# A nanobody against a Corallibacter nuclear transport factor 2 family protein

The nanobody covers a mixed surface on its target, a nuclear transport factor 2 family protein from Corallibacter. A pair of strands and the turn between them offer exposed backbone, a neighboring helix carries acidic side chains, and aromatic and aliphatic residues form a hydrophobic patch alongside. All structures and binding outcomes here are computer predictions, not measurements.

Target sequence: MDSKSVVQNYYNSNIEEITGNLNTFFHEDCCLHWNSSKGFLVLGFKELETFFNDLSSSYKQIRTEISHLLQEDNFVTTRYTTYGNTIENEDEEIALAHYMSIWEVKEGKLYKGYEISQLADDYALKINSFAEIKI

Starting nanobody: QVQLQESGGGLVQAGGSLRLSCTYSGQISSILGLGWFRQAPGKERETVATIPRYGVDSQYADAVKGRFTISRDNAKDTVYLEMNSLKPEDTAVYYCASITVSPGIYLRYNWGQGTQVTVSS

Numbering runs sequentially along each chain, without an antibody scheme. At the start, the binder's CDR1 lies on the helix, CDR2 meets it around target E47, and CDR3 spans the strands and the hydrophobic patch. Each variant is made from, and compared with, the parent sequence, meaning the best design so far.

## The helix and the turn between the strands

The first variant combines R53A and Y106E. Binder R53 hydrogen-bonds through its backbone to target E47, while Y106 rests against target K38 and L119. The changes are predicted to help binding, and both enter the parent sequence. A53 keeps the backbone bond, and E106 hydrogen-bonds to target S36 and the backbone of S37 and K38. A carboxylate plausibly suits this turn's hydrogen-bond donors, though neither change is tested alone.

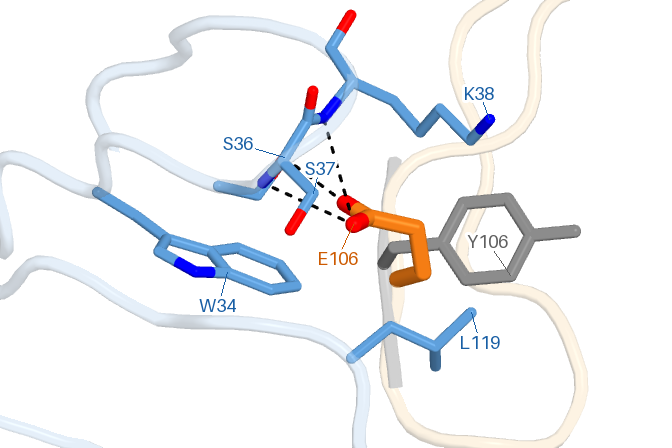
Y106E beside target W34, S36, S37, K38 and L119, with the old side chain gray, the new one orange and target residues blue. The close-ups each come from a single predicted structure, whose polar contacts are dashed; the description keeps to bonds found in a majority of the models.

Y54A and Y109R replace binder tyrosines that touch target K46 and E47, and target K38, respectively. The modelled interaction suffers greatly. The hydrogen bonds at both positions survive, but A54 no longer lies against E47, nor R109 against K38. Lost aromatic packing may be the cause.

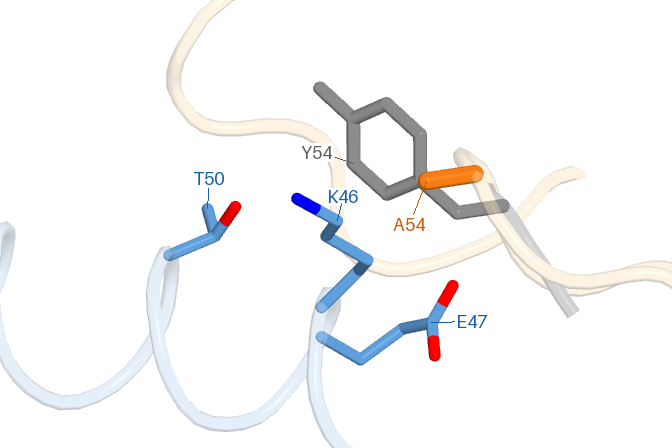
Y54A with target K46, E47 and T50.

S29R, L32V, Y54F and I105W come together. Binder S29 grazes target T50; L32 touches target L43, E47, T50 and F51; Y54 meets target K46 and E47; and I105 sits among target W34, F51, L55 and L96. So edited, the binder is expected to bind less strongly. R29 and F54 keep similar contacts, V32 trades target L43 and F51 for L41, and W105 leaves W34 while reaching Y59, I62, T82 and Y99. The tryptophan's wider reach may not offset poorer packing elsewhere, but no single cause can be assigned.

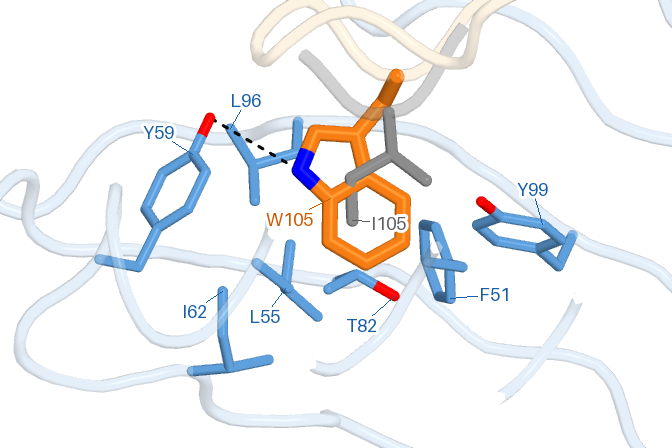
I105W among target F51, L55, Y59, I62, T82, L96 and Y99.

A53N and Y109E alter the binder alanine whose backbone bonds to target E47 and the tyrosine that bonds to the backbone of target K38. Predicted affinity falls sharply. The variant has no reliable modelled position on the target, so contacts cannot explain the loss.

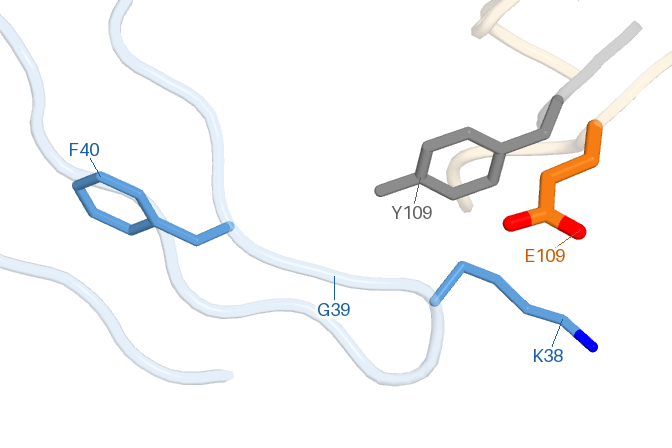
Y109E near target K38, G39 and F40.

Y54W and Y109W enlarge the binder rings that lie on target K46 and E47 and on target K38. The changes hurt predicted binding badly. Both tryptophans retain the hydrogen bonds, but W109 shifts onto target G39, which binder L107 stops touching, and binder L32 loses target L43. The larger rings may disturb their neighbors, so aromatic character alone seems insufficient.

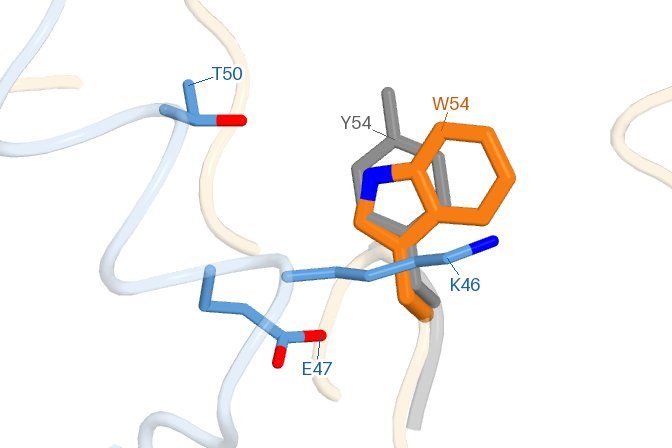
Y54W with target K46, E47 and T50.

## The strands and the hydrophobic patch

Y54E changes the binder tyrosine on target K46 and E47, and L107Y replaces the leucine nestled against target W34, S36, G39, F40 and L41. The computed interaction suffers severely, and no dependable complex emerges. Repulsion from target E47 and crowding at the strands are both possible.

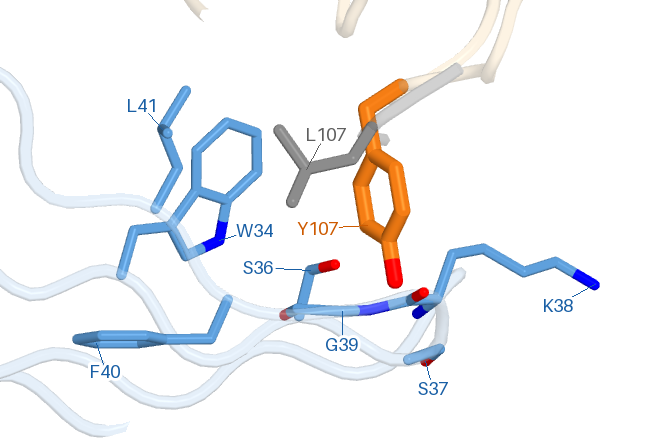
L107Y, laid onto the earlier design's pose, with target W34 and S36 through L41.

I105T and Y109R affect the binder's contacts with target W34, F51, L55 and L96 and with target K38. With these changes, the binder is predicted to bind far less strongly, and its placement is uncertain. A small polar threonine may suit the hydrophobic patch poorly, although Y109R also appears in an earlier loss.

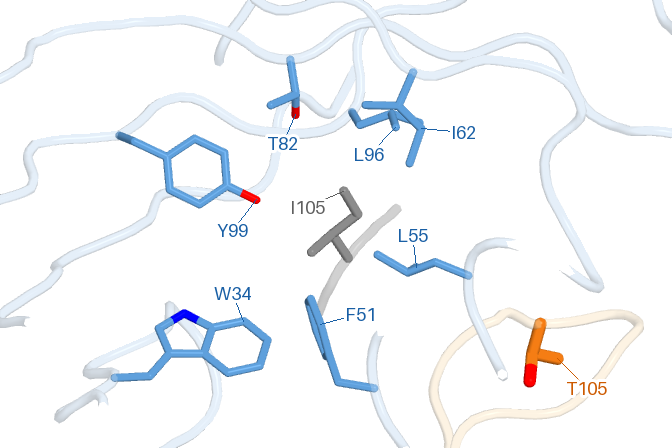
I105T, laid onto the earlier design's pose, with target W34, F51, L55, I62, T82, L96 and Y99.

S30Y and L107W enlarge a binder serine that skims target T50 and D54 and the leucine on the target's W34 to L41 stretch. Modelled affinity drops steeply. Without a trustworthy pose, a poor fit for tryptophan at the strands is only a guess.

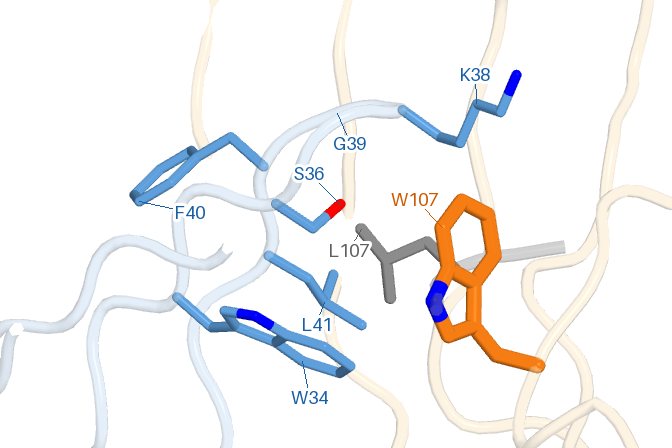
L107W, laid onto the earlier design's pose, with target W34, S36 and K38 through L41.

V101F replaces a binder valine on target F51 and D54, while E106N removes the carboxylate at the target's S36 to K38 turn. The changes are predicted to hurt binding greatly. F101 adds target L55, and N106 adds L119 but lacks the bond to the S37 backbone. Binder Y54 and G55 also loosen their hold on target E47. Weaker bonding at the turn or displacement by the bulky ring could be responsible.

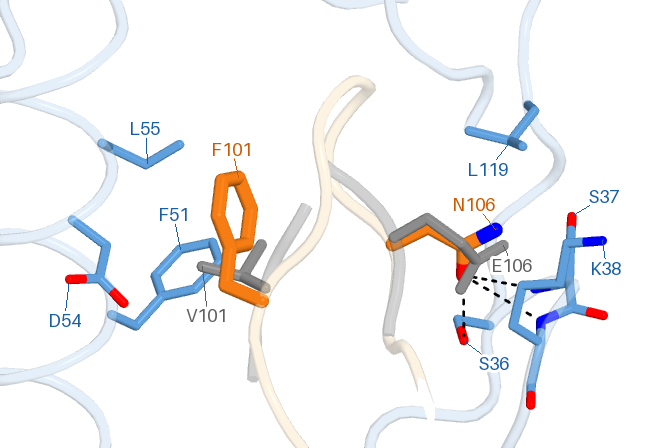
E106N and V101F with target S36, S37, K38, F51, D54, L55 and L119.

## The CDR3 tip and CDR2

A53G and G104T change binder residues whose backbones bond to target E47 and Y59, respectively. The predicted interaction suffers heavily. Both bonds disappear, leaving only glancing contacts, and binder P52 and G55 also lose their contacts with E47. Backbone shape probably matters: glycine may loosen CDR2, and a branched threonine may distort the CDR3 tip.

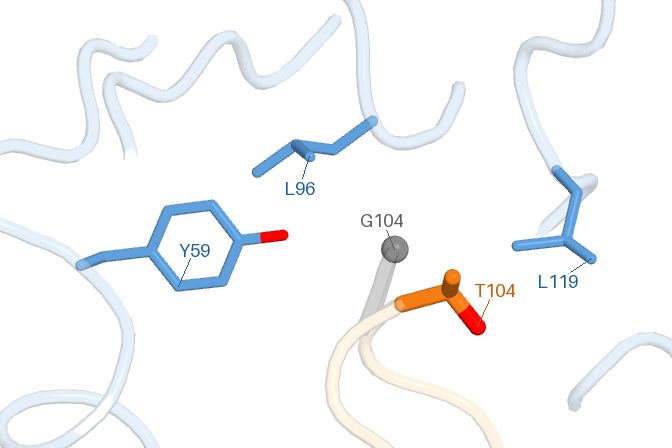
G104T beside target Y59, L96 and L119.

P52A removes a binder proline resting on target E47, and G104P replaces the glycine bonded to target Y59. This binder is expected to bind more strongly, and it becomes the parent sequence. A52 still touches E47, while P104 preserves the Y59 bond and settles against target L96 and L119. Proline may hold the tip in a suitable shape while adding nonpolar contact, though P52A could contribute too.

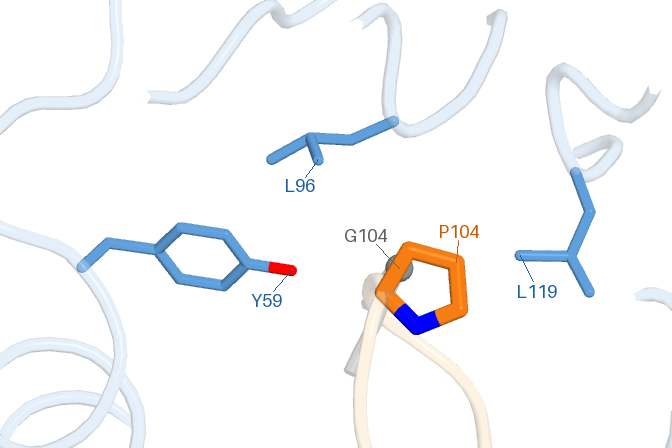
G104P beside target Y59, L96 and L119.

## The helix face and the strand edge

G55D adds a side chain where the binder backbone bonds to target E47, and L107W again enlarges the leucine on the strands. Computed affinity falls a long way. D55 bonds to the backbone of target F45 but sits near the similarly charged E47. W107 reaches target K38, and binder E106 loses its bonds to the S37 and K38 backbone. This suggests that tryptophan disrupts the neighboring grip on the turn.

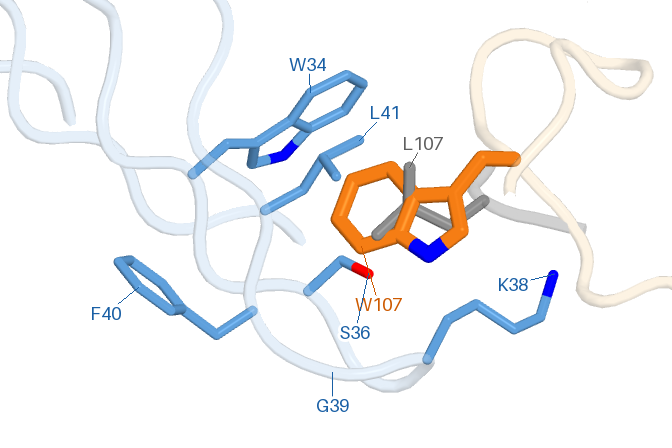
L107W against target W34, S36 and K38 through L41.

S30Y and T100R change a binder serine that only brushes target T50 and a threonine with no lasting target contact. The pair is roughly neutral for predicted binding and is not carried forward. Y30 leans on target D54, and R100 forms a salt bridge with it. The cost of stripping water from these charges may cancel the gain.

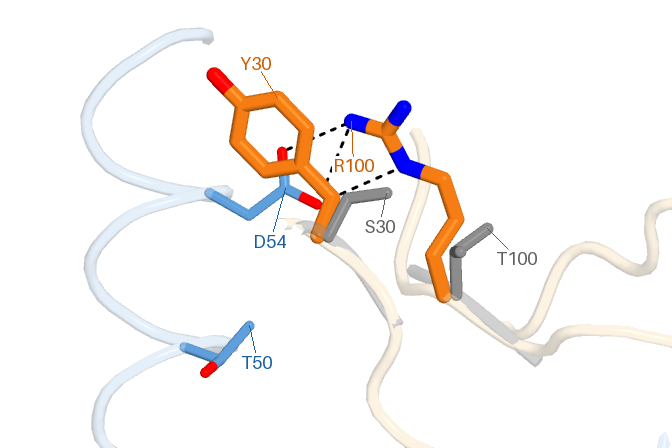
S30Y and T100R with target T50 and D54.

The next variant combines S30Y, G55D, D57I and V101L. In the parent sequence, S30 skims target T50, G55 bonds to target E47, D57 touches target V42, and V101 meets target F51 and D54. The modelled interaction benefits, and all four changes join the parent sequence.

Y30 rests on target D54, and D55 bonds to the backbone of target F45 and K46 despite the nearby E47 charge. I57 gives target V42 a nonpolar partner, and L101 extends to target W34 and L55. Aspartate plausibly caps the start of the helix while the aliphatic residues improve packing, but their shares cannot be separated. Since S30Y and G55D are tolerated here, L107W is the likelier cause of the losses it shares with them.

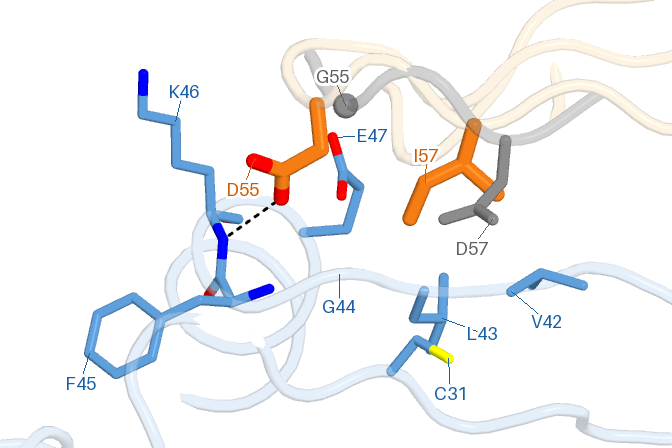
G55D and D57I with target C31 and V42 through E47.

A52H enlarges the binder alanine on target E47, and D55E lengthens the aspartate bonded to the backbone of target F45 and K46. The edited binder is predicted to bind much less strongly. H52 gains a bond to the backbone of target V42, but E55 loses the hydrogen bonds to the helix while staying near the E47 charge. The longer acid seems to keep the repulsion without the compensating bonds, and histidine may add crowding.

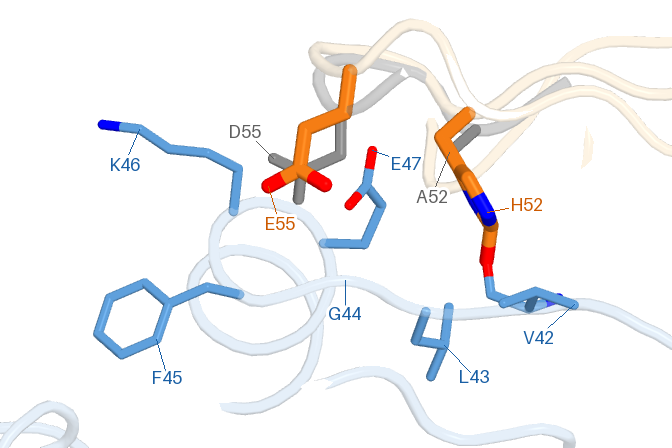
D55E and A52H with target V42 through E47.

T50N changes the binder's own T50, which grazes target L41, and L107F replaces the leucine on target W34, S36, G39, F40 and L41. Predicted affinity holds about steady, so the parent sequence stays. N50 bonds to the backbone of target F40 and F107 keeps the leucine's contacts, but binder E106 loses target S37. Gains and losses may balance, with phenylalanine apparently fitting more easily than tyrosine or tryptophan.

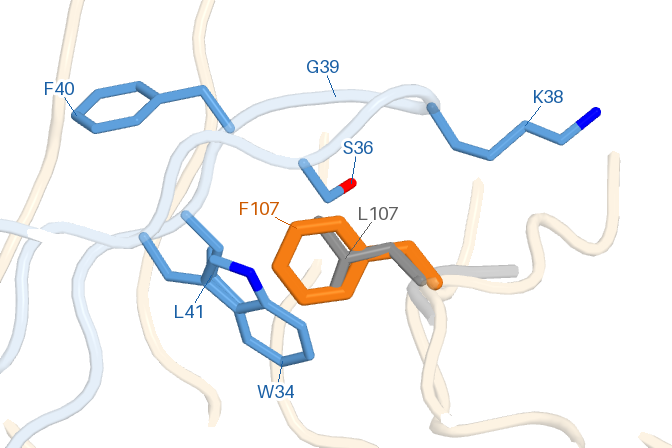
L107F against target W34, S36 and K38 through L41.

## The whole interface

The best design carries S30Y, P52A, R53A, G55D, D57I, V101L, G104P and Y106E. It is predicted to bind far more strongly than the starting nanobody, with a confidently modelled interface.

Final sequence: QVQLQESGGGLVQAGGSLRLSCTYSGQISYILGLGWFRQAPGKERETVATIAAYDVISQYADAVKGRFTISRDNAKDTVYLEMNSLKPEDTAVYYCASITLSPPIELRYNWGQGTQVTVSS

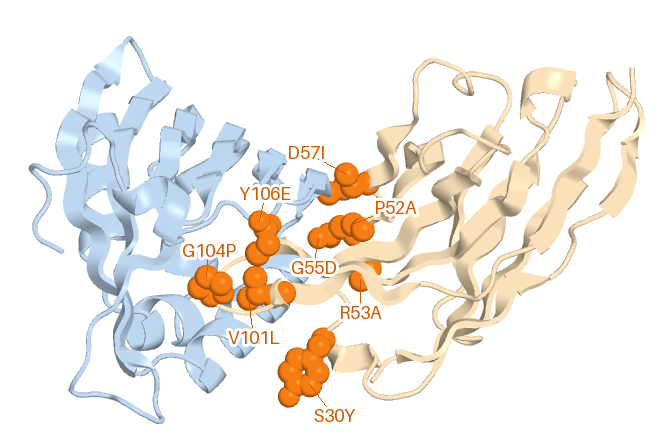
The final complex, with the target pale blue, the binder pale orange and side chains that differ from the start as orange spheres.

The predictions favor a binder that covers the hydrophobic patch and hydrogen-bonds to exposed target backbone on either side. In CDR3, this means medium-sized aliphatic side chains at binder 101, 105 and 107, proline at 104, and glutamate at 106 for the target's S36 to K38 turn. In CDR2, it means alanines at 52 and 53, a short aspartate at 55 for the start of the helix, and isoleucine at 57 against target V42. Binder L32, Y54 and Y109 are worth keeping, since every variant replacing them is predicted to be weaker, though always alongside other changes.

The same predictions argue against tyrosine or tryptophan at binder 107, threonine at 104 or 105, and a longer acid at 55. Extra bulk or an added salt bridge brings no assured gain, and new contacts look most useful when the existing hydrogen bonds to target E47, Y59 and the turn survive.